# Side-chain replacements in a minibinder against a MerR family regulator

The starting design was an 80-residue helical minibinder directed at a MerR family DNA-binding transcriptional regulator from Actinomadura. All structures and changes in binding described here were computed, and none was measured.

Target sequence: MRIGEVARCAGVSTRAVRYYEEQGLVHADRDHNGYRVYGPESVGLVREIARLLRLGLNTDDVAMFVGCLGRGEPPSGECVDLLRIYSERLGALNERIRALTEVRDRLAAETDRIAEHMADR

Starting binder sequence: DNSPEIVAALFYLGDAGDDEAFLALVKASIEAENEEVIKFIIAYLKAGEDDPDDRDMTERMKALLTANPRGAELLEEASQ

Predicted complex (target, then binder):
């Protein structure tokens, strides 16, 4: 498959697929003209890589998850505790959400106070 | 630090084809001088450098980097 077919089928941009290859997450062979050619398994792999990166995982975590979840070899060793990794990432996201919610609530309160002052004129 | 969330959003916006939102987030990250996100932006830019269909996006990202002194410095370092 050419890069455009892989990207379209996986729901990602061709730039994303090239980035994954440069990061060592996916492999492409070259045809006789030098174009990238991907095996039939690449669509599923690219789709899974994209899903994990959109969750905010870095490339090392993504490589580990892909290998542990089924299609590739782990790059350097044994699978780690996937539940722990997911829980840590979820905890970090929840803390960011809490912090942003706090800022939003304070801004809303300031906006209400200003609006009340203007109404009392 | 929210660098992982910003990178995730950049992937999402790029894949969704929302070029204006993507470039707005790129610009904001450069202006904030978020070096981890800027390094990602540079690597992501270079991945599409050879694609004529991606030339406009590549040039717009490069223009945003070079308009900021820290962005320009990091881009120059990556070219060595």
């Amino acid at each position: 498959m050419r890069i455009g077919e892989v990207a379209r089928c996986a729901g990602v941009s061709t730039r994303a697929v090239r980035y994954y290859e440069e990061q060592g997450l996916v492999h492409a062979d070259r045809d006789h003209n030098g174009y990238r050619v991907y095996g039939p398994e690449s669509v599923g792999l690219v789709r899974e890589i994209a899903r994990l990166l959109r969750l905010g995982l870095n490339t090392d975590d993504v490589a580990m998850f892909v290998g542990c979840l089924g299609r590739g070899e782990p790059p350097s060793g044994e699978c780690v505790d996937l539940l722990r990794i997911y829980s840590e990432r979820l905890g970090a996201l929840n803390e960011r959400i809490r912090a942003l919610t706090e800022v939003r609530d304070r801004l809303a309160a300031e906006t209400d106070r200003i609006a009340e002052h203007m109404a009392d004129r | 630090d929210n660098s992982p969330e910003i990178v995730a959003a950049l992937f999402y916006l790029g894949d969704a084809g929302d070029d204006e939102a993507f470039l707005a987030l790129v610009k904001a990250s450069i202006e904030a001088e978020n070096e981890e996100v800027i390094k990602f932006i540079i690597a992501y830019l270079k991945a599409g450098e050879d694609d004529p269909d991606d030339r406009d996006m590549t040039e717009r990202m490069k223009a945003l980097l070079t308009a900021n002194p820290r962005g320009a410095e990091l881009l120059e370092e990556a070219s060595q």

Binder helix 1 lay across the target, with E5 meeting target R89 and L93, A8 resting on target R54, and F11 against target Y19 and L53. Binder D15 formed a salt bridge with target R54 and also contacted V12 and S13. From helix 3, binder F40, Y44 and A47 gathered around target Y19, and Y44 hydrogen-bonded to target S13. Target R15 was held by the backbone of binder Y44 and L45, by D54 in the following loop and by T58 in helix 4, while binder D51 paired with target R18.

All replacements were made in the binder. Each variant was built on and compared with the current lead, the best design up to that point.

## 1. D1N and A8I

The first variant replaced D1, a terminal residue that grazed target R96, and A8, which rested on target R54. It ranked lower than the starting design, and both replacements were dropped. No reliable binding pose emerged. Branched isoleucine may have been too large for the space beside R54, although its effect could not be separated from the loss of charge at position 1.

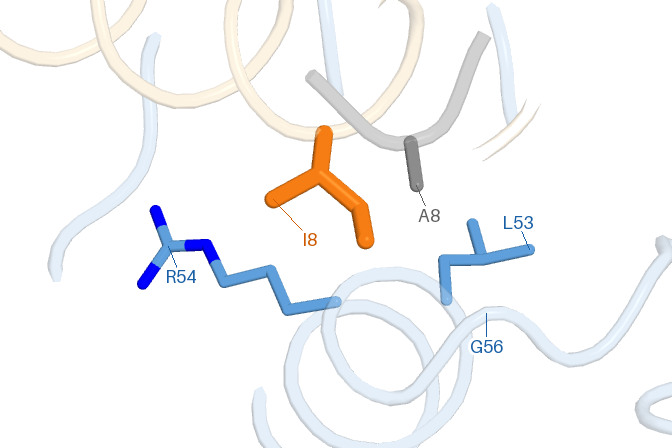
A8I is shown near target L53, R54 and G56, with the old side chain in gray, the new one in orange and target residues in blue. Throughout, dashed lines are the polar contacts of just the one model drawn; only those that persist from model to model count as bonds in the text.

## 2. M61Q

M61, in binder helix 4, made only marginal contact with target R15. Replacing it with glutamine was predicted to impair binding severely, and the variant was set aside. The complex could not be placed with confidence. So faint a contact hardly explained the loss, but methionine may have provided nonpolar support within the binder that a polar amide could not.

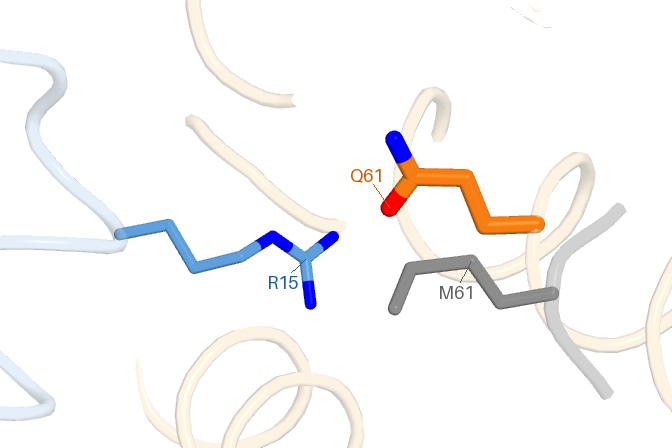
M61Q is shown with target R15, the variant laid onto the earlier design's pose.

## 3. F11H

In helix 1, F11 lay against target Y19 and L53. The histidine variant outperformed the starting design in silico and became the current lead. H11 kept both contacts, while the hydrogen bonds from binder D15 and Y44 to target S13 disappeared. A smaller, more polar aromatic ring may have suited a site bordered by a tyrosine, but the contacts alone did not account for the gain.

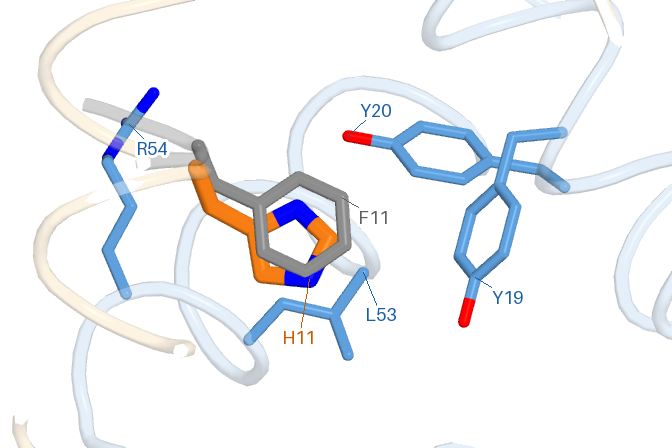
F11H is shown among target Y19, Y20, L53 and R54.

## 4. A8K and F40W

This variant enlarged two interface residues: A8, against target R54, and F40, against target Y19 from helix 3. Predicted affinity fell sharply, so neither replacement was kept. The model offered no dependable pose. Lysine would have put a long, positive side chain beside an arginine, and tryptophan may have crowded Y19. Either could have been responsible.

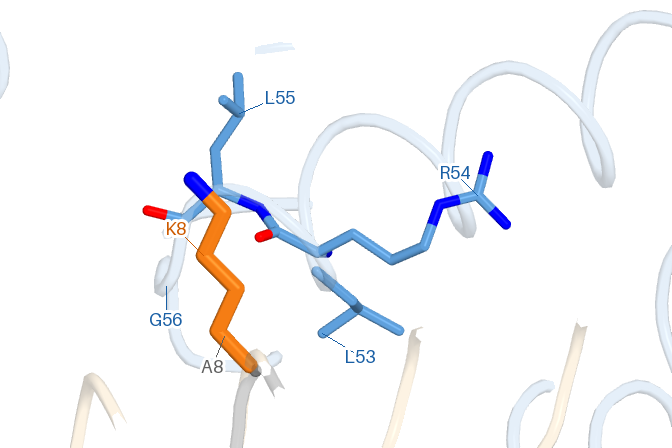
A8K is shown with target L53, R54, L55 and G56, the variant laid onto the earlier design's pose.

## 5. P4N

P4, near the start of helix 1, brushed target G56 and R89. Its replacement with asparagine was computed to be unfavorable, and proline stayed. N4 made similarly light contact with target G56 and N58. These peripheral differences gave no clear reason for the decline.

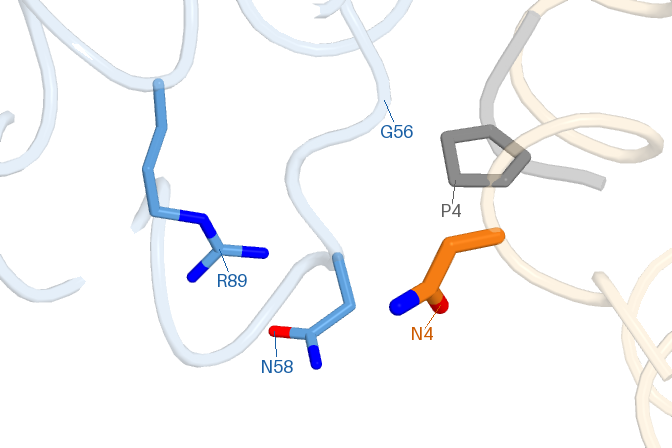
P4N is shown beside target G56, N58 and R89.

## 6. E5W and H11T

In the current lead, E5 only skimmed target L93, whereas H11 sat against target Y19 and L53. With tryptophan and threonine in their places, the design ranked far lower and was discarded. Its binding pose was uncertain. Threonine probably could not cover the surface that phenylalanine and histidine both reached, but the bulk and lost charge at position 5 may also have contributed.

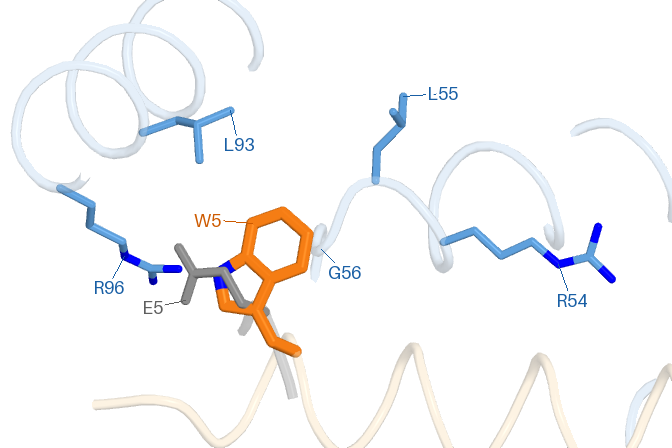
E5W is shown with target R54, L55, G56, L93 and R96.

## 7. T58E

The hydroxyl-bearing T58 in helix 4 hydrogen-bonded to target R15. The glutamate variant underperformed in silico and was not retained. E58 made no persistent contact with the target, and R15 lost its hydrogen bonds to the backbone of binder Y44, L45 and D54. Binder M57 now touched R15, and binder D54 gained a salt bridge with target R18. Although an acid might seem a natural partner for arginine, the longer side chain apparently disturbed the arrangement that held R15.

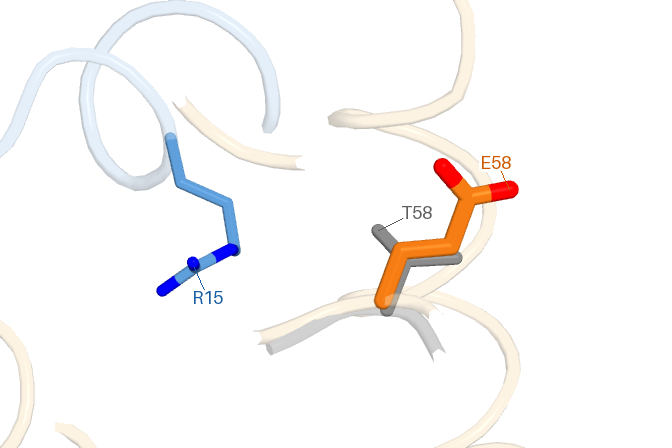
T58E is shown next to target R15.

## 8. Y44H

Y44, in helix 3, lay against target R15 and Y19 and hydrogen-bonded to R15 through its backbone. Histidine at this position was computed to be strongly unfavorable, leaving the current lead unchanged. No convincing pose was found. The backbone could in principle still have made its bond, so the likelier cause was a ring of the wrong size and character to fit against both target residues.

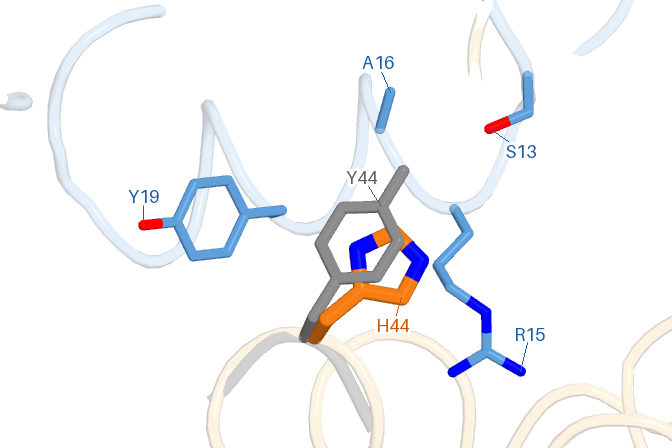
Y44H is shown with target S13, R15, A16 and Y19, the variant laid onto the earlier design's pose.

## 9. A47I

One helical turn further on, A47 nestled against target R18 and Y19. Isoleucine brought a steep fall in predicted affinity and was rejected. The variant had no well-defined position on the target. The helix probably approached too closely here to admit much more than a methyl group.

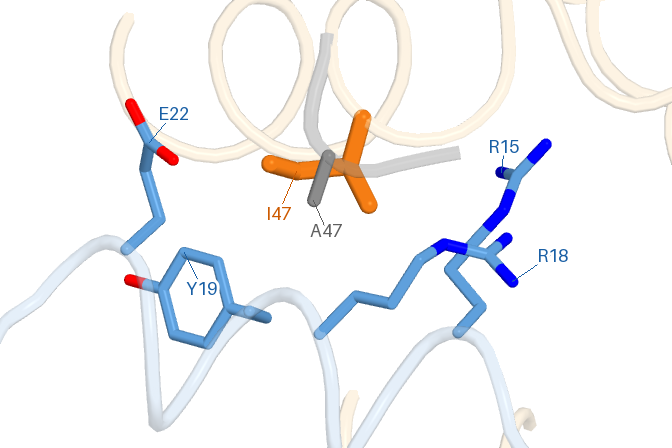
A47I is shown among target R15, R18, Y19 and E22.

## 10. G14A and A43I

G14 in helix 1 had no lasting contact with the target, and A43 in helix 3 lightly touched target Y19 and Q23. Together, the two replacements were predicted to impair binding greatly, and both were abandoned. A14 still made no regular contact, while I43 pressed against Y19. However, binder D15 lost its contact with target V12, and binder D51 no longer lay against target R18. Added bulk at either position may have shifted the binder, costing more than the new contact supplied.

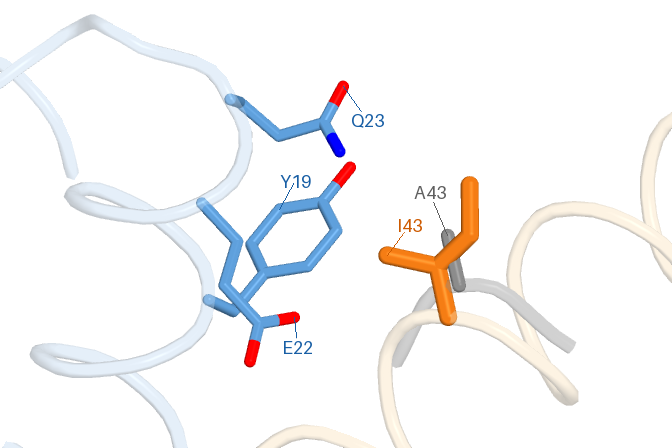
A43I is shown with target Y19, E22 and Q23.

## 11. A8G and L13Y

Both replacements fell in helix 1, where A8 rested on target R54 and L13 did not consistently reach the target. The variant ranked higher and was carried forward as the current lead. G8 only grazed target L53, R54 and G56, and Y13 remained out of steady contact. Elsewhere, binder P4 settled against target G56, and H11 gained contact with target R54. Removing the methyl group may have let the helix sit closer, although an indirect contribution from Y13 could not be excluded.

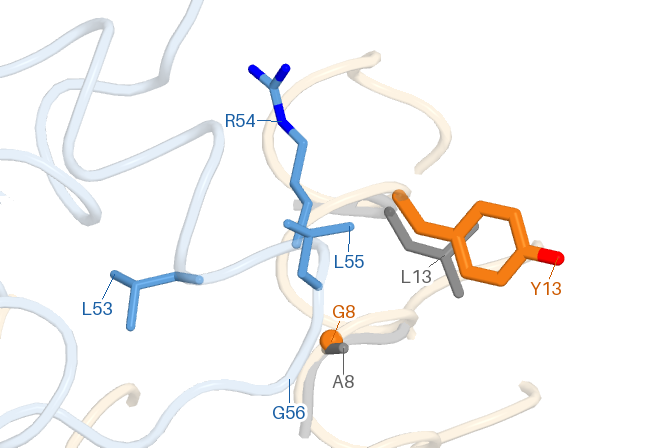
A8G and L13Y are shown with target L53, R54, L55 and G56.

## 12. E5D and V26A

In the current lead, E5 formed a salt bridge with target R89 and lay against target L93, while V26 in helix 2 made no sustained target contact. Shortening both was computed to be unfavorable, and the pair was dropped. D5 formed salt bridges with target R89 and R96 but no longer leaned on L93, and binder Y44 lost a contact with target A16. A26 stayed clear of the target. The extra charge pairing may not have made up for the lost packing, or alanine may have weakened the binder's own fold.

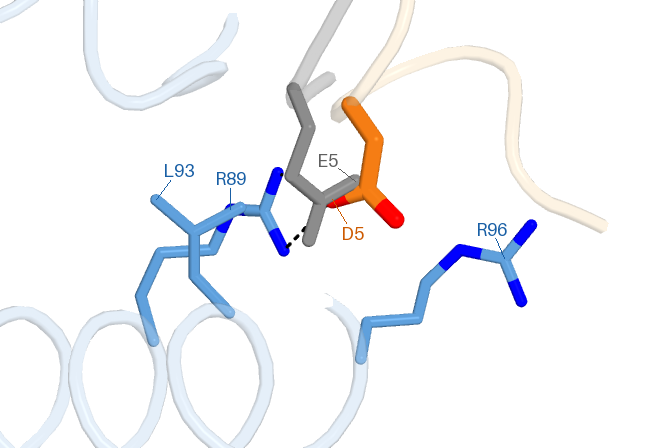
E5D is shown with target R89, L93 and R96.

## 13. Y44W and A47R

Y44 contacted target R15, A16 and Y19, with a backbone hydrogen bond to R15, and A47 fitted against target R18 and Y19. The doubly enlarged variant underperformed by a wide margin in silico and went no further. Its pose could not be established. Arginine added both bulk and positive charge beside target R18, consistent with the crowding inferred for A47I. Tryptophan may also have fitted poorly, but it was not tested alone.

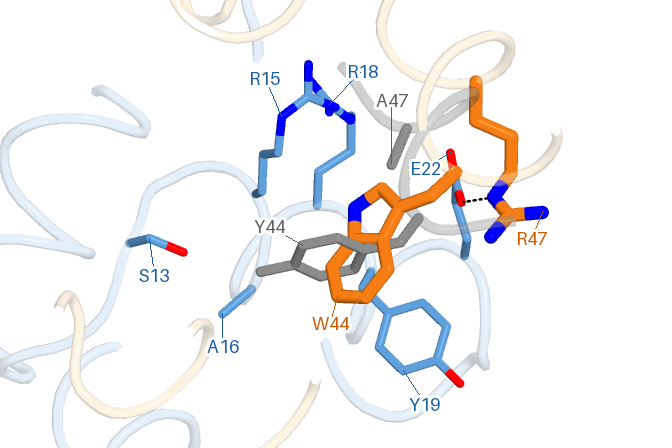
A47R and Y44W are shown with target S13, R15, A16, R18, Y19 and E22.

## 14. P4N

P4N was applied again, this time to a lead in which P4 rested against target G56. Predicted affinity was essentially unchanged, and proline was retained. N4 lightly touched target G56 and R89. The same replacement had ranked lower in variant 5, so its effect seemed to depend on the surrounding sequence, though it offered no advantage in either setting.

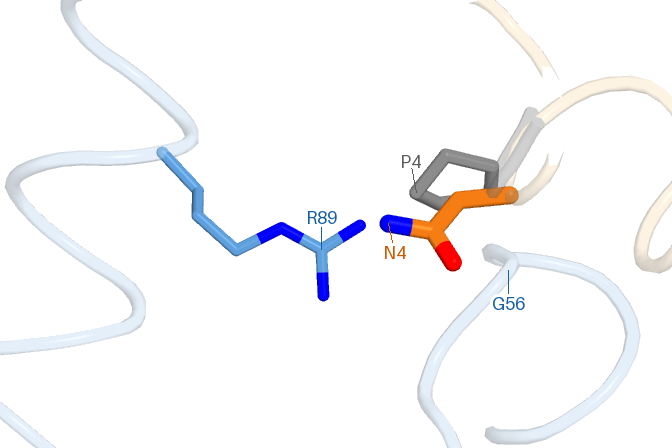
P4N is shown near target G56 and R89.

## 15. Y12R

Binder Y12, in helix 1, lay against target R54. Arginine in its place was predicted to impair binding and was not adopted. R12 kept the contact and added a hydrogen bond to the backbone of R54. Binder E5 gained contact with target R96, while Y44 lost its contact with target A16. Placing one positive side chain against another may have outweighed the new bond.

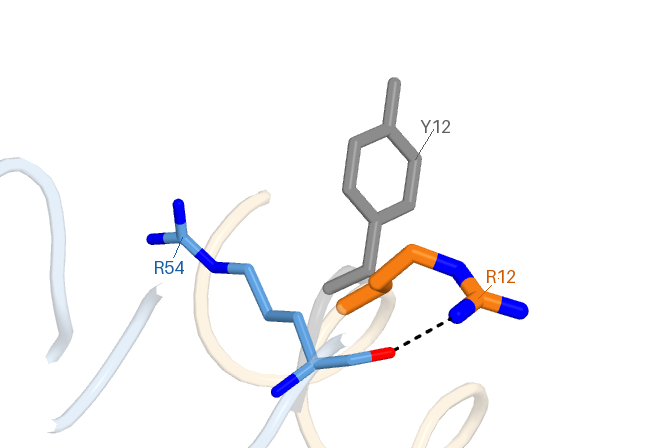
Y12R is shown beside target R54.

## 16. D19H and D54E

Binder D19, in helix 2, had no stable contact with the target. Binder D54, in the loop after helix 3, lay against target R15 and engaged it through a salt bridge and a backbone hydrogen bond. With both replaced, predicted affinity rose, and the variant became the current lead. E54 preserved all these interactions, and H19 remained away from the interface. The longer acid may have met R15 with better geometry, but the contacts did not reveal which replacement mattered.

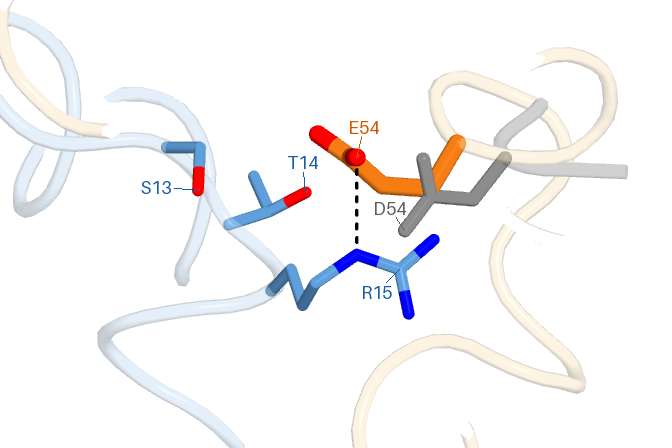
D54E is shown with target S13, T14 and R15.

## 17. G8N

G8 made only glancing contact with target L53, R54 and G56. Asparagine here ranked far below the current lead, and glycine was kept. No trustworthy pose was obtained. This single replacement supported the inference that position 8 had very little room, in keeping with the variants that carried isoleucine or lysine there.

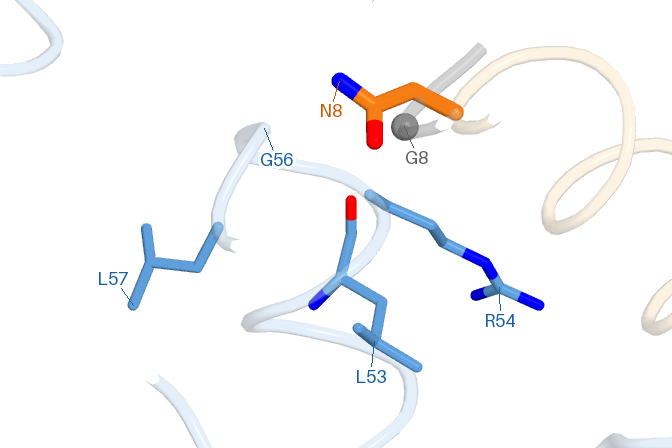
G8N is shown among target L53, R54, G56 and L57.

## The final design

The best design overall was variant 16, which carried A8G, F11H, L13Y, D19H and D54E. It ranked far higher than the starting design, and its interface was predicted with confidence.

Final binder sequence: DNSPEIVGALHYYGDAGDHEAFLALVKASIEAENEEVIKFIIAYLKAGEDDPDERDMTERMKALLTANPRGAELLEEASQ

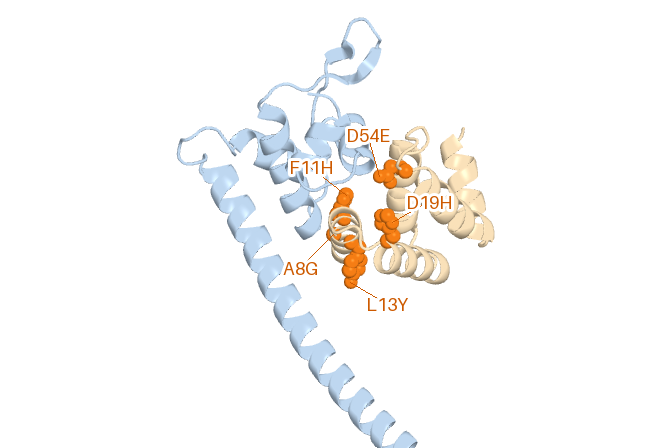
The whole final complex is shown with the target in pale blue, the binder in pale orange and the side chains that differ from the start as orange spheres.

## What the target wants from a binder

The predictions favored a close fit around target R15, R18, Y19 and R54. Target R15 was held by an acid at binder position 54, glutamate in the best design, together with T58 and the backbone at positions 44, 45 and 54. Binder D51 paired with target R18 and hydrogen-bonded to target T14, while binder D15 paired with target R54. Aromatic side chains supplied much of the packing: F40, Y44 and H11 met target Y19, H11 also reached target L53 and R54, and Y12 lay against R54. Histidine was preferred to phenylalanine at position 11, but tyrosine was strongly preferred to histidine at position 44.

Where the binder approached most closely, the predictions favored very small residues, with glycine or alanine at position 8 and alanine at 47. They also favored keeping M61 despite its slight contact with the target. They argued against bulk at the tight positions, positive charge beside the target's arginines, and glutamate in place of T58. New salt bridges, hydrogen bonds or packing contacts did not raise predicted affinity in the variants that gave up existing contacts elsewhere.